# A minibinder against a Halococcus polyketide cyclase/dehydrase

The starting design is a 90-residue helical minibinder that rests against a helical stretch of its target, a polyketide cyclase/dehydrase from Halococcus.

Target sequence: MDFEYRVRVAAPATDVFSFVADPRNDRQWKDRVVAVDEFDGGMAVGARWTRVVRTAGGRSENVEECTRYEAPTTFGYRTVVGRTPVEVTYTLATCDGETVVIYTGSMAFRGRMRVLAPFVRGRIERGIGSSVDRLVERFEPTTADRTDAAVSSEPAV

Starting design: MSKHYKEDLKEFYKWLDEEIKDLPEEDKKTVRKIAFRQGMALSSPDFSPENVRRTIFGSEKFKALSPASKQFLRDFLELMVEWANNYPFY

The predicted pose of the binder on its target:
Amino acid sequence: MDFEYRVRVAAPATDVFSFVADPRNDRQWKDRVVAVDEFDGGMAVGARWTRVVRTAGGRSENVEECTRYEAPTTFGYRTVVGRTPVEVTYTLATCDGETVVIYTGSMAFRGRMRVLAPFVRGRIERGIGSSVDRLVERFEPTTADRTDAAVSSEPAV
Amino acid sequence: MSKHYKEDLKEFYKWLDEEIKDLPEEDKKTVRKIAFRQGMALSSPDFSPENVRRTIFGSEKFKALSPASKQFLRDFLELMVEWANNYPFY
Repeated sequence: MDFEYRVRVAAPATDVFSFVADPRNDRQWKDRVVAVDEFDGGMAVGARWTRVVRTAGGRSENVEECTRYEAPTTFGYRTVVGRTPVEVTYTLATCDGETVVIYTGSMAFRGRMRVLAPFVRGRIERGIGSSVDRLVERFEPTTADRTDAAVSSEPAV
Repeated sequence: MSKHYKEDLKEFYKWLDEEIKDLPEEDKKTVRKIAFRQGMALSSPDFSPENVRRTIFGSEKFKALSPASKQFLRDFLELMVEWANNYPFY
């Protein structure tokens, strides 16, 4: 199963990269991530962390390993231990003071689990899309900030 | 709908038809219908194997199936439970 999302984030690439390339932040924006353990903050190719995700029956753990790290443009990782291996790449580019994020990846269904794909793929895609929406929202100016600028129009009463 | 849904569904029915090939011919249409409805329970974040047992396995259409056809659908539920217990939802 392959996915690709292209989104515009209202922040500089250095800020977006620092956020997405630190797996300790995953809980803030990735649906179903419960915890990230065994990561000391030193991101580099070969760095590993344990990601704990919610399942319908409890929790599952994956050990992830960084495969690409070129700040502030490219971060990639793959699952090295876990039941549902993923491979993921973030590619960031600056556009008009904002960031275009290309979030690509794949997830392999193992063995007989492939037959369940028509029932579960849509949910998985919606979950990834929801997480991408939270990434965008994380850096959006609040409605209050925009409204404050407009509220200076006092009525001519 | 995902861009892979048609291929996913084709793969599901290819597998299903192979799994049920030795079941009674009169059961096969019903088993295909139930298996799809049963699989759709995994589309919900609130998937409940007990609800499948109460509703689908409690239905008159299920009760009229042969023991072998019933056992296939129970085995399929076990596969669904294995997925739900071990695989993350994104």

Binder helices 1 and 2 cover the target's Pro118 and Phe119, and binder Asp8 forms a salt bridge with target Arg121. Helix 5 meets target Met113 and Leu116, while the binder's tail reaches target Met107, Ile124 and Ile128.

All structures described here, like all gains, losses and ties, are computational estimates rather than measurements. Each design is built from, and compared with, the best one so far, called the reference. Replacements are always in the binder.

## 1. Positions 76 and 89

Changing Phe76 to Val and Phe89 to Pro increases predicted affinity, and this design becomes the reference. Phe89 lies against target Arg32, whereas proline meets target Asn62 and Val86 and hydrogen-bonds through its backbone to Arg51. Val76 gives up target Leu116, which binder Leu79 and Met80 now cover. Proline's rigid ring may help seat the tail, although neither replacement is tested alone.

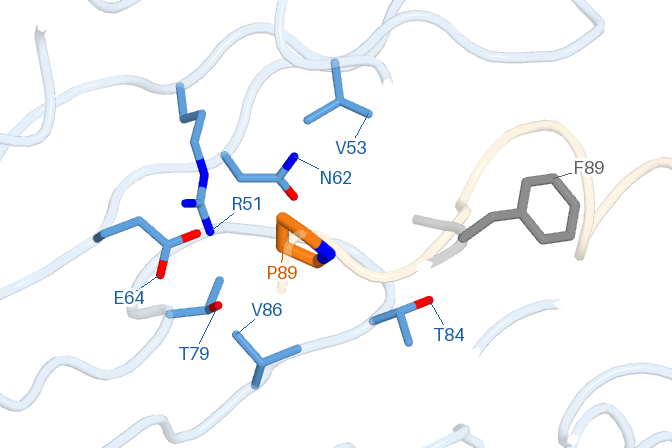
Phe89 to Pro, with the old binder superimposed on the new pose, the old side chain gray, the new one orange, and target residues including Arg51, Asn62 and Val86 blue. Each close-up shows one of several predicted models, with close polar atoms joined by dashes; the text counts only contacts that most of the models share.

## 2. Positions 39 and 87

With Gly39 to Trp and Tyr87 to Val, predicted affinity falls sharply. Tyr87 lies against target Arg32, Arg123 and Ile124; valine offers only a backbone hydrogen bond to Arg32. Trp39 reaches target Phe119, but binder Leu9 and Phe12 lose target Pro118, suggesting that bulk on helix 2 disturbs helix 1.

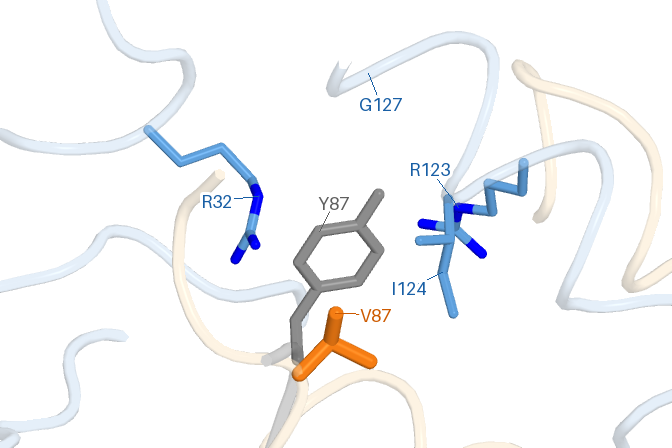
Tyr87 to Val beside target Arg32, Arg123 and Ile124.

## 3. Positions 2 and 8

Ser2 to Asn and Asp8 to Met make the design less likely to bind, by the model. Position 2 has little contact either way. Met8 keeps target Pro118 but loses Ala117 and, being uncharged, the salt bridge to Arg121. Binder His4 also leaves that arginine. The missing charge pair is a plausible cause.

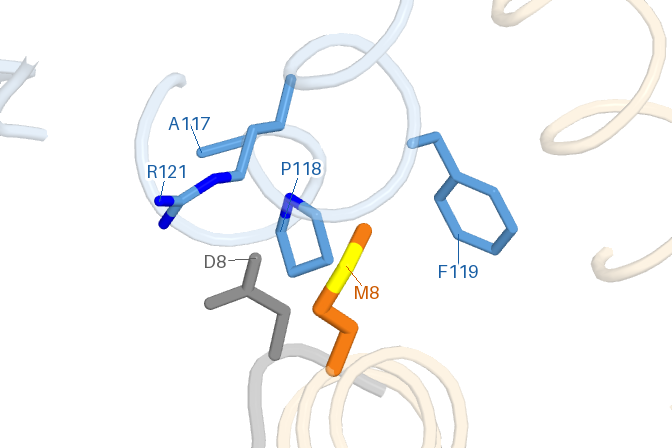
Asp8 to Met near target Ala117, Pro118 and Arg121.

## 4. Positions 1, 84 and 90

This design combines Met1 to Leu, Ala84 to Gly and Tyr90 to Trp, and predicted affinity decreases. Contacts at positions 1 and 84 stay negligible, although glycine may weaken helix 5. Trp90 retains target Phe3, Ile124 and Ile128 and adds strand residues including Val86 and Met107. However, its backbone no longer hydrogen-bonds to target Lys30, Tyr77 and Tyr103, and the tyrosine's bond to target Gly127 disappears. The added packing may not repay these losses.

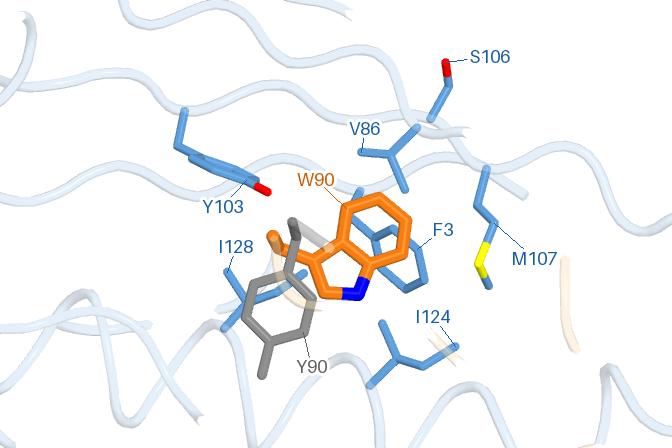
Tyr90 to Trp among target Phe3, Met107, Ile124 and Ile128.

## 5. Positions 5 and 86

After Tyr5 to Ile and Asn86 to Gln, predicted affinity falls. Isoleucine only grazes target Pro118, where tyrosine offers an aromatic face. Gln86 stays on target Arg83 but loses the backbone hydrogen bond to Thr84, and binder Pro88 leaves target Met107 and Phe109. Loosening at either site could be responsible.

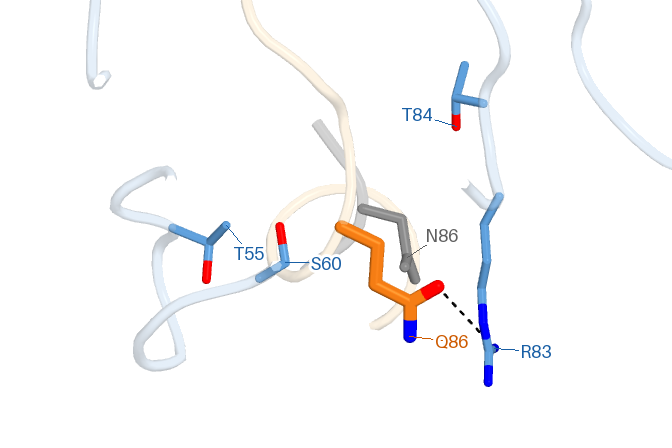
Asn86 to Gln next to target Arg83 and Thr84.

## 6. Positions 8, 45 and 90

With Asp8 to Glu, Pro45 to Asp and Tyr90 to Phe, predicted affinity rises, and all three replacements enter the reference. Asp45 turns a marginal contact into a salt bridge with target Arg126, while Glu8 preserves the bridge to Arg121. Phe90 meets the same largely hydrophobic surface as Trp90 but retains the backbone hydrogen bond to target Lys30. Both the new charge pair and the ring's fit may contribute.

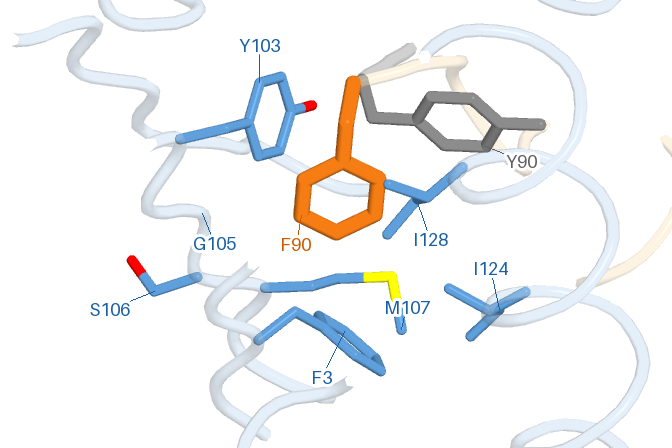
Tyr90 to Phe among target Phe3, Met107, Ile124 and Ile128.

## 7. Positions 39 and 82

Gly39 to Ala together with Glu82 to His decreases predicted affinity. Histidine, usually neutral, keeps target Met113 but loses glutamate's salt bridge to Arg83. Ala39 gains target Phe119, while the backbone of binder Leu42 loses its hydrogen bond to target Arg123. Lost charge and crowding at helix 2 are both possible explanations.

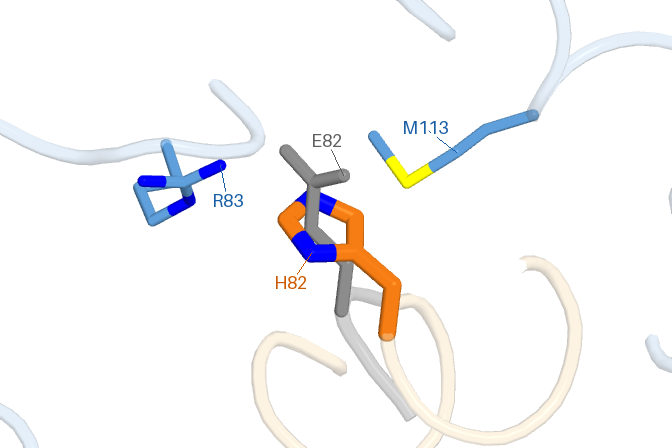
Glu82 to His with target Arg83 and Met113.

## 8. Positions 47 and 82

Phe47 to Tyr and Glu82 to Asp leave predicted affinity essentially unchanged, so the reference stands. Position 47 remains peripheral. Asp82 keeps both the bridge to target Arg83 and the contact with Met113, which suggests that charge matters more than length here.

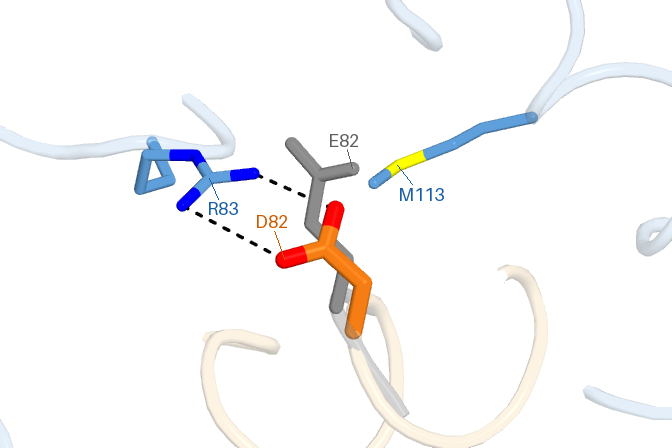
Glu82 to Asp with target Arg83 and Met113.

## 9. Positions 4, 5 and 45

A design carrying His4 to Leu, Tyr5 to Trp and Asp45 to Glu is less likely to bind, by the model. Leu4 keeps target Arg121, and Trp5 keeps target Pro118, adding a hydrogen bond to its backbone. The longer acid at 45 switches from target Arg126 to Arg32 and approaches target Asp31, where repulsion between like charges may explain the decline.

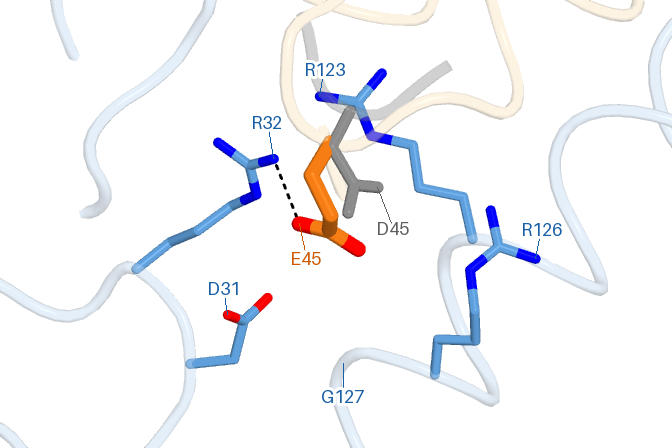
Asp45 to Glu near target Asp31, Arg32 and Arg126.

## 10. Positions 8, 12 and 36

Glu8 to Ser, Phe12 to Ala and Phe36 to Trp produce a large decrease in predicted affinity. Serine loses the salt bridge to target Arg121, and alanine trades target Phe119 for Pro118. Trp36 meets target Phe119 just as phenylalanine does. Helix 1 probably suffers from losing a charged anchor and an aromatic contact at once.

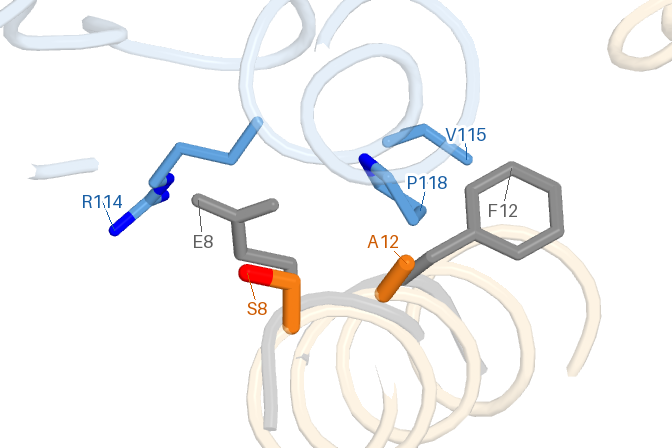
Glu8 to Ser and Phe12 to Ala near target Arg114, Val115 and Pro118, with the old binder superimposed on the new pose.

## 11. Positions 80 and 87

With Met80 to Tyr and Tyr87 to Ile, binding is far less likely, by the model. Tyr80 still touches target Leu116, and Ile87 keeps target Arg32, adding a backbone hydrogen bond to it and contact with Arg123. These contacts do not explain the drop. Binder Leu42, however, loses target Leu116 and its backbone bond to Arg123, perhaps displaced by the bulkier Tyr80.

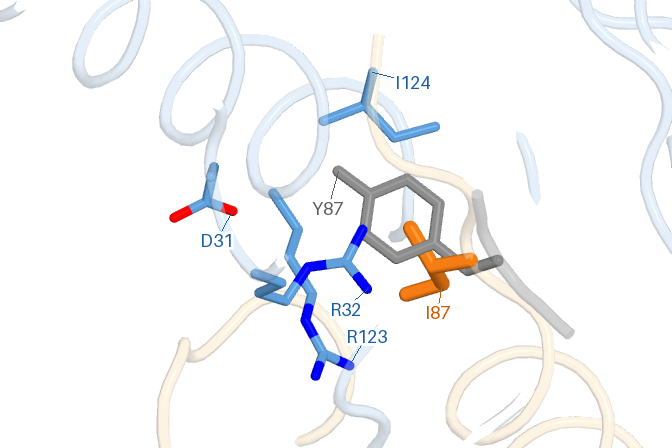
Tyr87 to Ile beside target Arg32 and Arg123.

## 12. Positions 45 and 79

Changing Asp45 to Asn and Leu79 to Tyr lowers predicted affinity. Asparagine resembles aspartate in shape but cannot form the salt bridge to target Arg126. Tyr79 gains hydrogen bonds to target Arg112 while giving up leucine's contacts with Met113 and Leu116. The new bonds apparently fail to offset the lost charge and hydrophobic packing.

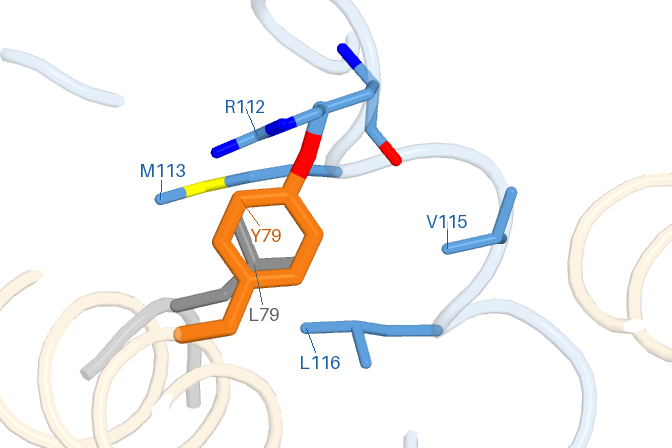
Leu79 to Tyr near target Arg112, Met113 and Leu116.

## 13. Positions 85 and 87

Asn85 to Ala and Tyr87 to Glu increase predicted affinity, giving a new reference. Glu87 exchanges tyrosine's contact with target Arg32 for a salt bridge to Arg123. Position 85 loses a hydrogen bond to target Gly57 but bonds through its backbone to Thr55, and binder Trp83 gains target Met107 and Phe109. An acid plausibly suits this arginine-rich patch, though helix-favoring alanine may share the credit.

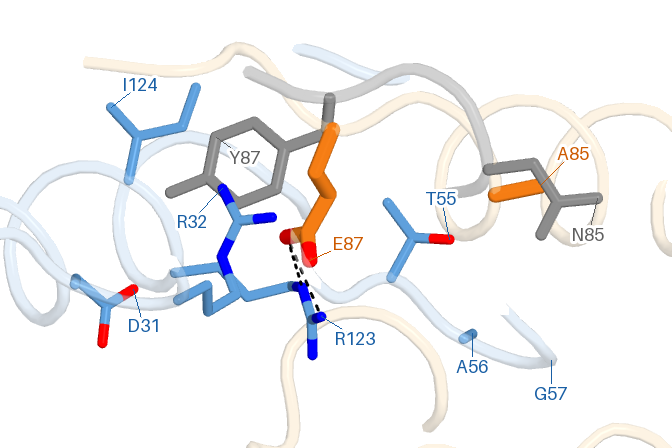
Tyr87 to Glu and Asn85 to Ala with target Arg32, Thr55, Gly57 and Arg123.

## 14. Positions 8 and 88

After Glu8 to Asp and Pro88 to Gly, predicted affinity falls steeply. Asp8 keeps the salt bridge to target Arg121, though it no longer lies along that side chain. Gly88 loses proline's contacts with target Thr84, Met107 and Ile124, and binder Pro89 leaves target Asn62 and Val86. Since earlier references tolerate Asp8, a flexible, poorly packed tail is the likelier cause.

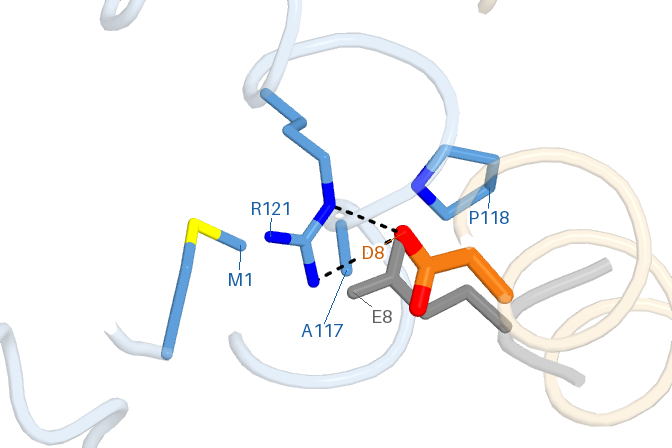
Glu8 to Asp near target Ala117, Pro118 and Arg121.

## 15. Positions 5 and 83

Tyr5 to Val and Trp83 to Arg make the design much less likely to bind, by the model. Valine, like isoleucine, scarcely reaches target Pro118. Arg83 hydrogen-bonds to target Thr84 and keeps Phe109, Met113 and Leu116, but loses tryptophan's contacts with Met107, Val120 and Ile124. Placing a charge in this hydrophobic site is probably costly.

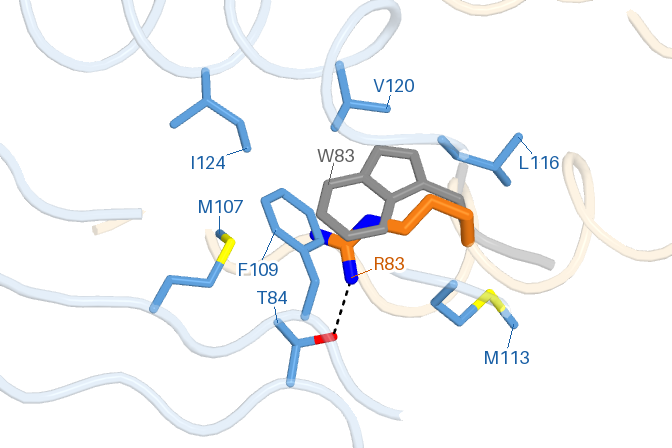
Trp83 to Arg among target Met107, Phe109, Met113, Leu116 and Val120.

## What the target asks of a binder

Design 13 is the best overall, with predicted affinity far above that of the starting design. It carries Asp8 to Glu, Pro45 to Asp, Phe76 to Val, Asn85 to Ala, Tyr87 to Glu, Phe89 to Pro and Tyr90 to Phe.

Final design: MSKHYKEELKEFYKWLDEEIKDLPEEDKKTVRKIAFRQGMALSSDDFSPENVRRTIFGSEKFKALSPASKQFLRDVLELMVEWAANEPPF

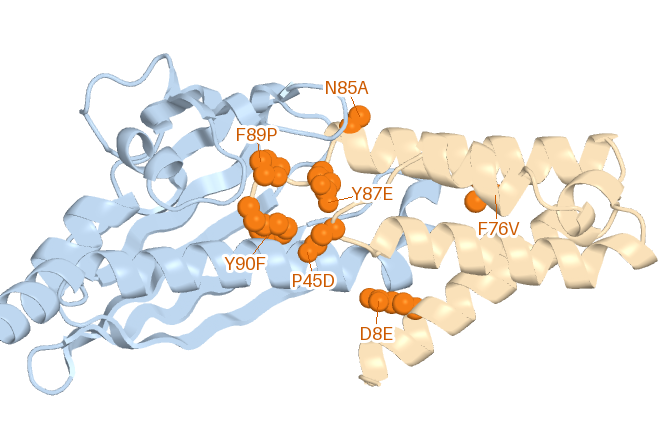
The final complex, with the target pale blue, the binder pale orange, and side chains that differ from the start as orange spheres.

Because the replacements come in groups, preferences at single positions are inferences. The predictions favor a hydrophobic center, with binder Leu79 and Trp83 on target Met113 and Leu116, and binder Phe90 among target Phe3, Met107, Ile124 and Ile128. They also favor aromatic residues at binder positions 5 and 12, over target Pro118 and Phe119, and prolines at 88 and 89 to hold the tail.

Around this center, the predictions favor acids facing the target's arginines: Glu or Asp at 8 for Arg121, Asp at 45 for Arg126, and Glu at 87 for Arg123. Either acid appears to serve at 82, although its bridge to target Arg83 is absent from the final model.

The predictions disfavor designs that neutralize these acids, lengthen Asp45, enlarge Gly39 or Met80, place Val or Ile at 5 or 87, or introduce Arg at 83 or Gly at 88.